# Mutating a nanobody against a Streptomyces NUDIX hydrolase

Our target was a NUDIX hydrolase from Streptomyces, possibly just one domain of it. The site was a largely hydrophobic surface of strands and neighbouring loops. All structures and binding outcomes here were computed, and none was measured in an assay.

Target sequence: MSDVVRRSARAILLDGEELVLIKRTKPGREPYWVTVGGGVEADDDTIEAALHREVFEELGGTVDRAELVYLITDQLNGGIGVQYIFAPRLVAMDLTARTGTEFSKPERGAPTRSSGSRSLAMPSVN

Starting nanobody: DVQLQESGGGLVQAGGSLRLSCAASGSTSNFLVWGWWRQAPGKEREFVARILFEEHQKLADSVKGRFTISIDSAENTLALQMNRLKPEDTAVYYCFALPIELYWGQGTQVTVSS

Backbone model:
């Protein structure tokens, strides 16, 4: 029997023609980019509420027209994860209001190697 | 994991055409965005074209009317038809795909001589 053990809300966000993604810089891995979003929490009233919370946390952002456009299911330990994919309109963004970590930073446009070089984040010494 | 392999690049004279292809392998999942970037020497990587949810297309203004993007779902390939090429189209062209995490390939060189 496969139970849903995680639900996540994800936004395909465009700022003009540019994708808005979150760059992750984890030790022992090259930087990678993911959609804005994350797990639905117990105090989120709805999946859409989780989407709004994640956009605010990660971008200091506000969206409207949060239309569910796609679902992705993943196999996880202990069950199934469901990713709820939205394509909302980005209304505003205030990066000073974000609460994301130093390891999760928003970027606009096509990911670029900084100033002509590939992923230069120095790995942590462990 | 997803692997993307570009092909179809080469040397062509201005006014000519090329067709790029991008084969996807590995996880055959749900590409929310599938598209092309390019990077000319000394410049930042720039957007060329993408398809959202296998339907909704967007092309950069600099290539509208000259380039066409399409997906062959049966072959799991993305194509970029490039017509009326100009020297300023010279770049390495990268296929990119976004399930939840972004992937891109090694790139294919396109050189347009005047």
């Amino acid at each position: 029997m496969s139970d849903v053990v995680r639900r996540s809300a994800r936004a395909i966000l465009l700022d003009g023609e540019e994708l808005v993604l979150i760059k992750r810089t984890k030790p022992g891995r090259e930087p990678y980019w993911v959609t804005v979003g994350g797990g639905v929490e117990a105090d989120d009233d709805t999946i859409e509420a989780a989407l709004h919370r994640e956009v605010f946390e990660e971008l200091g952002g506000t969206v409207d027209r949060a239309e569910l456009v796609y679902l992705i299911t993943d196999q996880l330990n202990g069950g199934i994860g469901v990713q709820y994919i939205f394509a909302p309109r980005l209304v505003a963004m205030d990066l000073t209001a974000r609460t994301g970590t130093e390891f999760s930073k928003p970027e606009r446009g096509a990911p670029t190697r900084s100033s002509g070089s590939r992923s230069l984040a120095m790995p942590s010494v462990n | 994991d997803v692997q993307l392999q570009e092909s179809g690049g080469g040397l062509v004279q201005a006014g000519g055409s090329l067709r790029l292809s991008c084969a996807a392998s590995g996880s055959t999942s749900n590409f929310l965005v599938w598209g092309w970037w390019r990077q000319a020497p000394g410049k930042e990587r720039e957007f060329v074209a993408r398809i959202l949810f296998e339907e909704h297309q967007k092309l950069a203004d600099s290539v509208k009317g000259r380039f066409t993007i399409s997906i062959d779902s049966a072959e799991n390939t993305l194509a970029l038809q490039m017509n009326r090429l100009k020297p300023e189209d010279t770049a390495v062209y990268y296929c990119f795909a976004l399930p939840i995490e972004l992937y891109w390939g090694q790139g294919t060189q396109v050189t347009v001589s005047s």

Numbering runs sequentially along each chain, without an antibody scheme. Each design was made from, and compared with, the best one so far, which we call the parent.

## F53V + E101D

Once F53V + E101D was introduced, the nanobody became a far weaker predicted binder. In CDR2, Phe53 had rested on the target's Val69, Tyr70 and Ile85. In CDR3, Glu101 had touched the target's Tyr32 and Val34 and formed a salt bridge with its Arg29. Both replacements were shorter, but no reliable complex emerged to show which mattered.

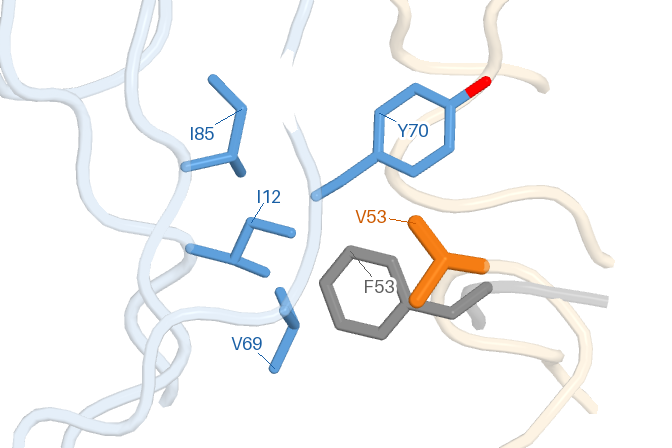
F53V near the target's Val69, Tyr70 and Ile85, with the old side chain gray, the new one orange and target residues blue. Throughout, dashed lines are the polar contacts of just the one model drawn; the text goes by what most predictions agree on, which may be fewer bonds.

## L98I + L102V

According to the prediction, L98I + L102V bound far worse than the parent. In CDR3, Leu98 had touched the target's Leu21 and Thr35. Leu102 had met the target's Leu21, Trp33 and Pro111, pairing backbones with Trp33. Branching nearer the backbone may have spoiled the fit, though the new binding mode was uncertain.

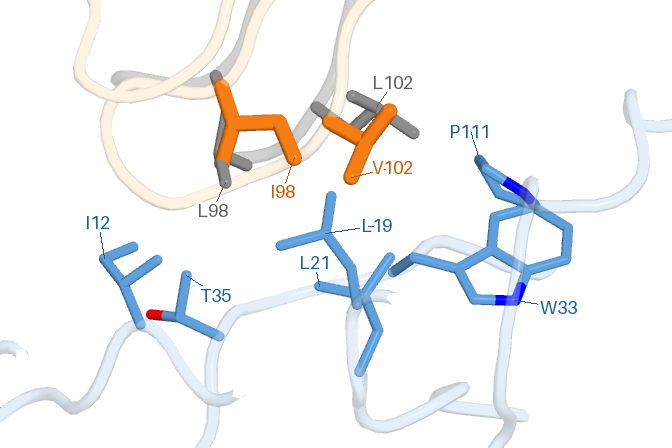
L98I + L102V near the target's Leu21, Trp33, Thr35 and Pro111.

## S29D + I100L

When S29D + I100L was introduced, predicted binding improved, and this design became the parent. In CDR1, Ser29 had lacked a steady contact, whereas Asp29 hydrogen-bonded through its backbone to the target's Tyr70. In CDR3, Leu100 kept isoleucine's contacts with the target's Arg10, Ile72 and Gln83, and its backbone bond to Thr35.

Elsewhere, the binder's Gly105 gained a backbone bond to the target's Arg113, while the binder's Asn30 stopped packing against Tyr70. Neither mutation could be credited alone.

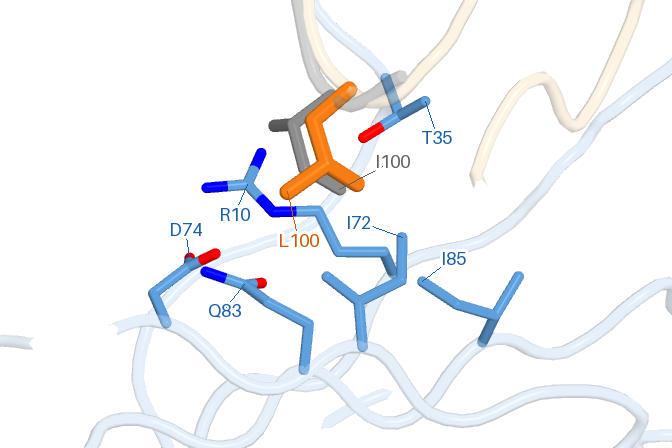
I100L near the target's Arg10, Thr35, Ile72 and Gln83.

## L100I + E101L

L100I + E101L gave a much worse predicted binder. Restoring isoleucine preserved the contacts at position 100. Leu101 kept glutamate's contact with the target's Tyr32 but lost Val34, and the binder's Phe47 and Phe53 lost the target's Glu17 and Ile85, respectively. Removing the charge may have hurt, but the reversion could also have contributed.

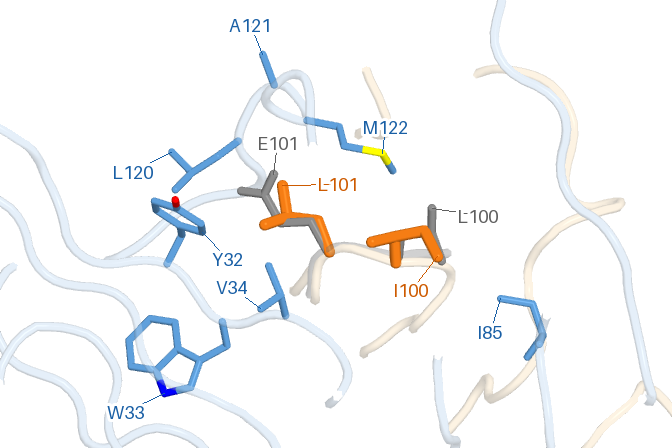
L100I + E101L with the target's Tyr32, Trp33, Val34 and Ile85.

## F53V + L98F

With F53V + L98F in place, the nanobody became a much weaker binder in the model, and could not be placed reliably. Valine again removed the ring beside the target's Tyr70, while phenylalanine added bulk beside the target's Leu21 and Thr35. Either a gap or crowding could have been responsible.

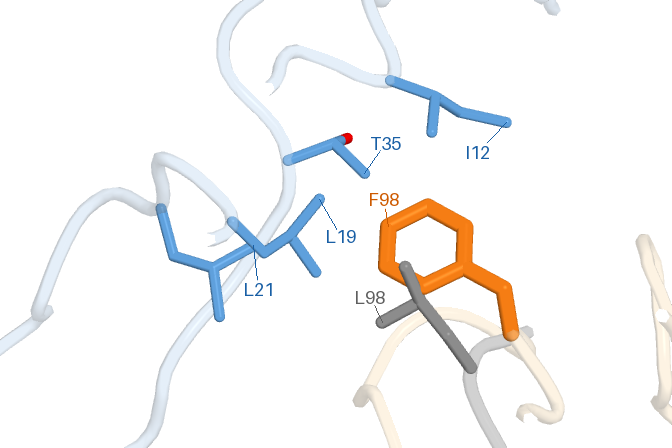
L98F near the target's Ile12, Leu19, Leu21 and Thr35.

## Q57I + L102A

The Q57I + L102A variant was predicted to bind worse than the parent. CDR2 position 57 had no steady contact before or after. Ala102 kept the backbone bond to the target's Trp33 but lost leucine's packing against Leu21, Trp33 and Pro111. The nanobody shifted, and its framework Trp37 and Arg45 lost contacts around the target's Ala110 and Pro111. Backbone pairing alone apparently could not hold this region in place.

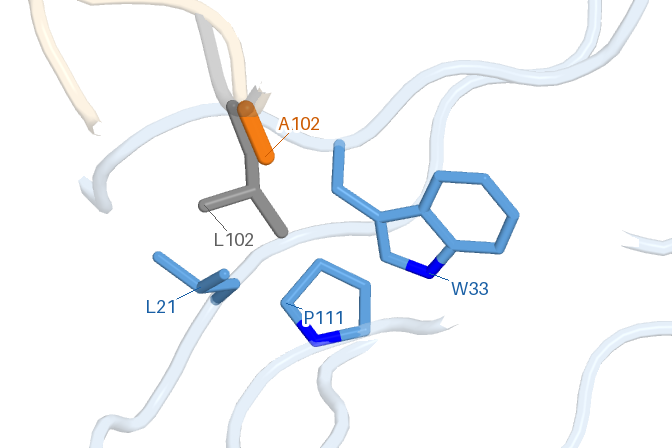
L102A near the target's Leu21, Trp33 and Pro111.

## V33T + L100W

When V33T + L100W entered the parent, predicted binding weakened sharply, leaving no trustworthy arrangement. In CDR1, Val33 had only grazed the target's Ile12 and Leu19, and threonine brought a hydroxyl to that oily patch. Tryptophan may also have been too large for Leu100's place among the target's Arg10, Ile72 and Gln83.

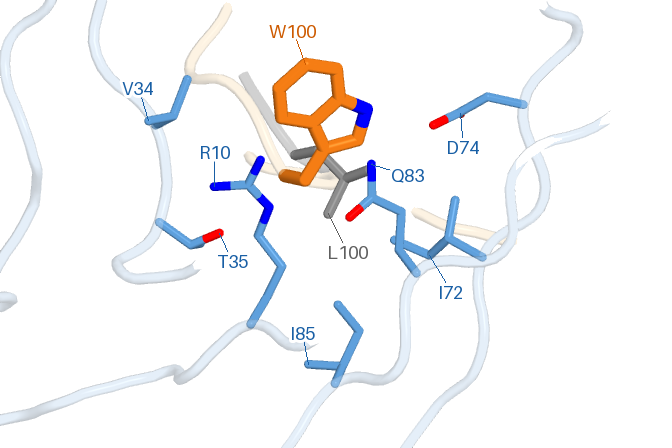
L100W near the target's Arg10, Thr35, Ile72 and Gln83.

## L59F + F96L

L59F + F96L yielded a worse predicted binder. In CDR2, position 59 lost its faint contact with the target's Glu17. At the base of CDR3, position 96 went from brushing the target's Leu19 to brushing Ala121.

The binder's Glu101 regained its salt bridge, and its Leu102 reached the target's Ala121. However, framework Trp37 and Arg45 lost packing on the target's Ala110–Pro111 loop, which may have outweighed those gains.

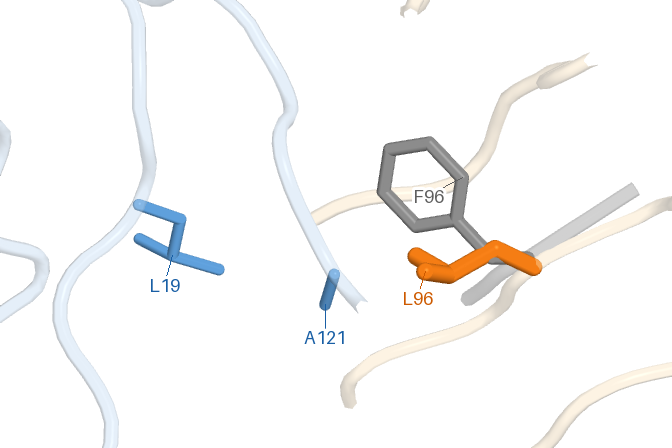
F96L near the target's Leu19 and Ala121.

## L59N + L100Y

Once L59N + L100Y was introduced, the nanobody became a far weaker predicted binder. Asn59 lost leucine's light touch on the target's Glu17. Tyr100 hydrogen-bonded to the target's Arg10 and packed against Arg10 and Val34, but gave up Ile72, Gln83 and the backbone bond to Thr35. The nanobody moved, and its Phe47 also left Glu17. One new hydrogen bond seemed poor compensation.

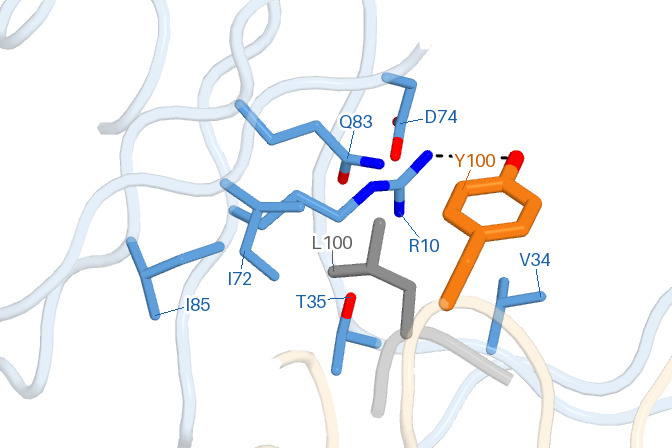
L100Y near the target's Arg10, Val34, Thr35, Ile72 and Gln83.

## D29K + L102E

According to the prediction, D29K + L102E bound far worse than the parent. Lys29 lost aspartate's backbone bond to the target's Tyr70. Glu102 still paired with and touched the target's Trp33 but lost Leu21 and Pro111, plausibly because a carboxylate suited those nonpolar neighbours poorly. The binder shifted, and its framework again lost packing on the target's Ala110 and Pro111.

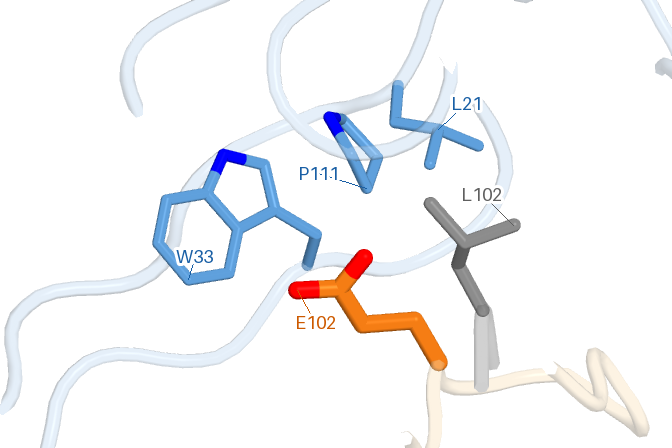
L102E near the target's Leu21, Trp33 and Pro111.

## K58V + E101D

Introducing K58V + E101D greatly weakened predicted binding. In CDR2, Lys58 had lain against the target's Glu17, while the binder's Glu101 had touched the target's Tyr32 and Val34. As in the earlier aspartate design, no dependable complex was found. Keeping the charge at 101 with less reach may have been insufficient, although that mutation was never tested alone.

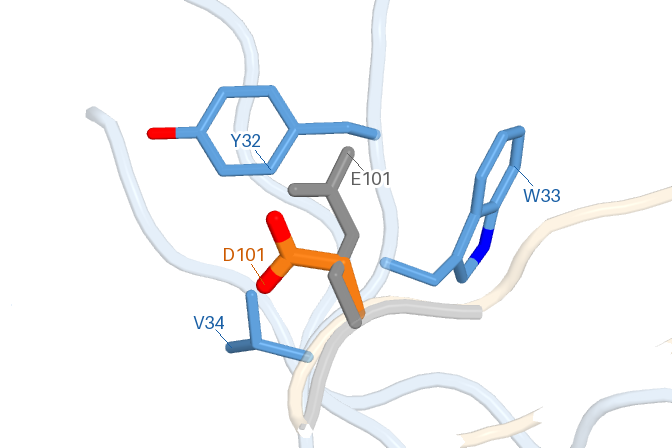
E101D near the target's Tyr32, Trp33 and Val34.

## N30L + L59I

N30L + L59I made for a worse binder in the model. In CDR1, Leu30 traded asparagine's contact with the target's Ile72 for Tyr70, and the binder's Asp29 lost its bond to that tyrosine. Ile59 and framework Phe47 both lost touch with the target's Glu17, while the binder's Phe53 exchanged the target's Ile85 for Ile12. Added hydrophobicity seemed to rearrange the contacts without improving them.

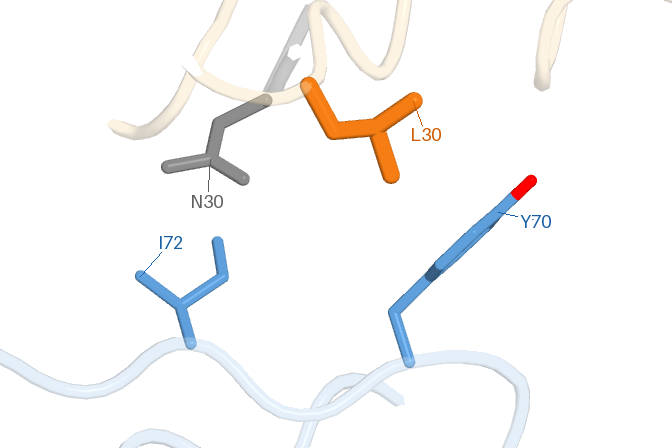
N30L near the target's Tyr70 and Ile72.

## F53L + K58T

Once F53L + K58T was introduced, the nanobody became a tighter predicted binder, and this design took over as parent. Leu53 kept the target's Val69 and Tyr70 and swapped Ile85 for Ile12. Thr58 gave up lysine's contact with the target's Glu17, but the binder's Arg50 now hydrogen-bonded to that residue's backbone. The binder's Leu52 also reached Ile12. CDR2 appeared to have settled more favorably, through either mutation or both.

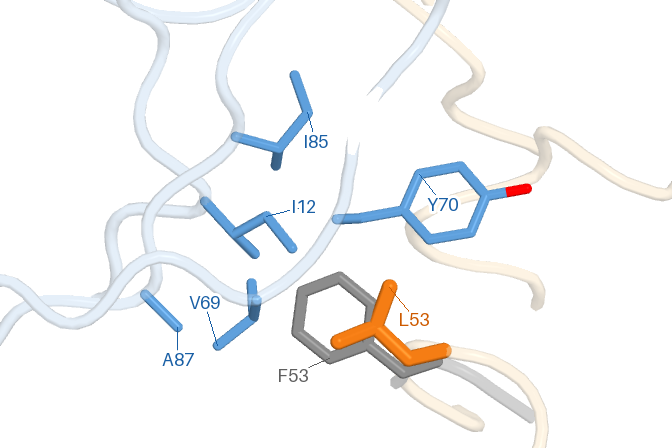
F53L near the target's Ile12, Val69, Tyr70 and Ile85.

## L98I + L102I

The L98I + L102I variant was predicted to bind far worse than the parent, with no credible placement. The two leucines had shared the target's Leu21 and reached its Thr35, Trp33 and Pro111. Isoleucine has the same size and similar hydrophobicity, so shape probably mattered at one or both positions.

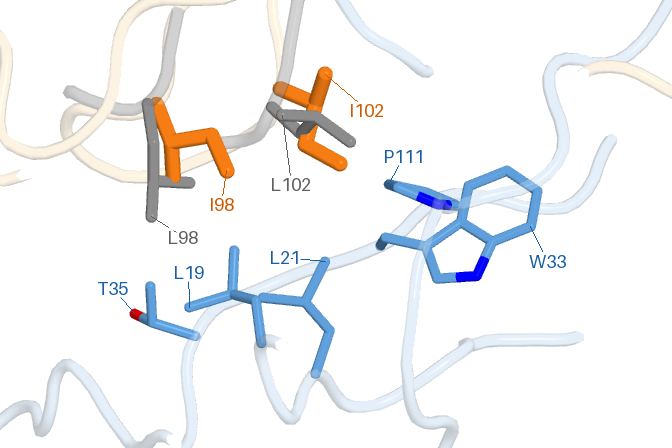
L98I + L102I near the target's Leu21, Trp33, Thr35 and Pro111.

## L32S + L100Y

When L32S + L100Y was introduced, predicted binding weakened. This time Tyr100 retained leucine's contacts and added packing and a hydrogen bond with the target's Asp74, so a ring could fit. In CDR1, however, Ser32 kept only the target's Ile12, losing Tyr70 and Ile85. The binder's Asp29 and Leu53 also lost Tyr70 and Ile12, respectively. Stripping that hydrophobic patch was a plausible cause.

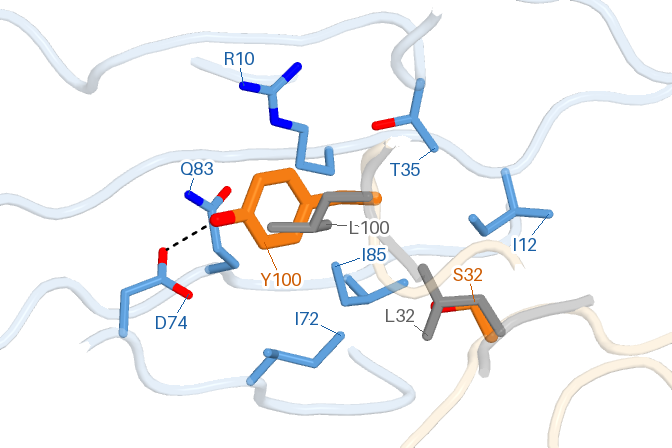
L32S + L100Y near the target's Ile12, Ile72, Asp74 and Ile85.

## L59V + P99E

L59V + P99E brought essentially no change in predicted binding, and the parent was kept. Val59 grazed the target's Glu17 as leucine had. In CDR3, Pro99 had lacked a steady contact, and Glu99 only brushed the target's Thr35. The binder's Val33 lost the target's Leu19 at little apparent cost. Both mutated positions seemed peripheral.

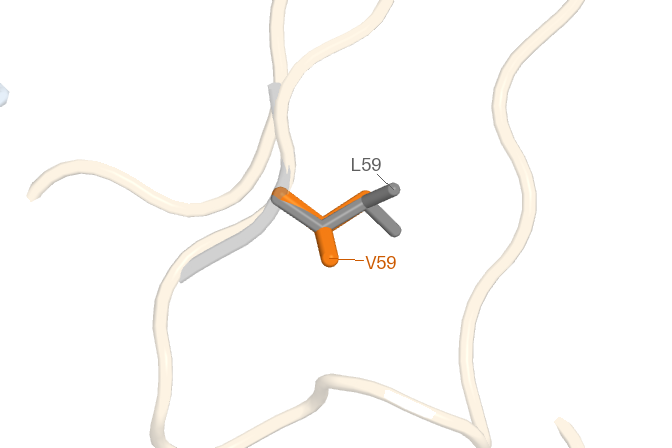
L59V, with no target residue near enough to be drawn.

## L53F + L102N

With L53F + L102N in place, the nanobody became a far weaker predicted binder, and its position was unresolved. Leu53 had touched the target's Ile12, Val69 and Tyr70, though earlier parents had accommodated phenylalanine there. Suspicion therefore fell more on the binder's Asn102, a polar amide replacing leucine beside the target's Leu21, Trp33 and Pro111.

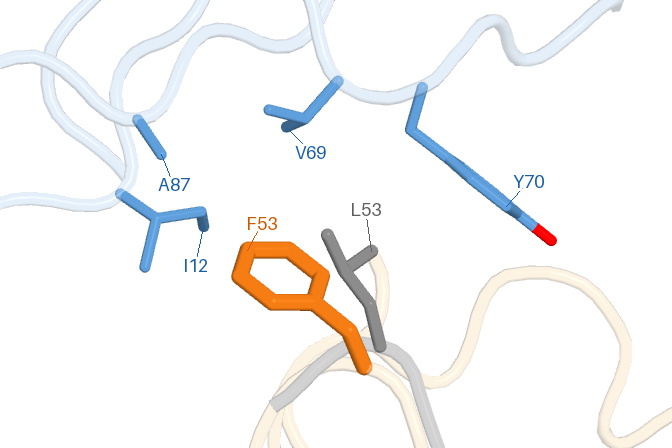
L53F near the target's Ile12, Val69 and Tyr70.

## What the target wanted from a binder

The best design carried S29D + F53L + K58T + I100L. It was predicted to bind far better than the starting nanobody, with a confidently modelled interface.

Final nanobody: DVQLQESGGGLVQAGGSLRLSCAASGSTDNFLVWGWWRQAPGKEREFVARILLEEHQTLADSVKGRFTISIDSAENTLALQMNRLKPEDTAVYYCFALPLELYWGQGTQVTVSS

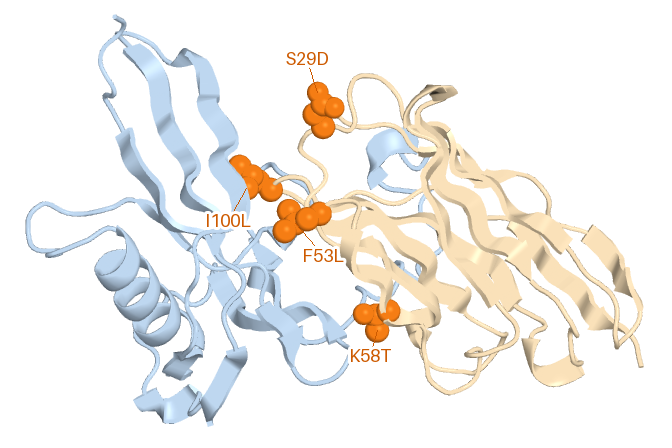
The final complex, with the target pale blue, the binder pale orange and the side chains changed from the start as orange spheres.

Because mutations came in pairs, single-position preferences remained inferences. The predictions favored CDR3 leucines at 98, 100 and 102, with the last two pairing backbones with the target's Thr35 and Trp33, and glutamate between them against the target's Tyr32 and Val34.

They also favored binder leucines at 32 and 53 over the target's hydrophobic patch around Ile12 and Tyr70, with the binder's Asp29 and Asn30 hydrogen-bonding to that tyrosine. Framework Trp37 and Arg45 held the target's Ala110–Pro111 loop, and the binder's Arg50 bonded to the backbone of the target's Glu17.

The changes to avoid, by these predictions, were small, polar or beta-branched side chains at binder position 102, isoleucine or phenylalanine at 98, aromatic rings at 100, aspartate or leucine at 101, and serine at 32 or valine at 53. Above all, the models favored well-shaped hydrophobic packing, whose loss an extra hydrogen bond or salt bridge did not make up for.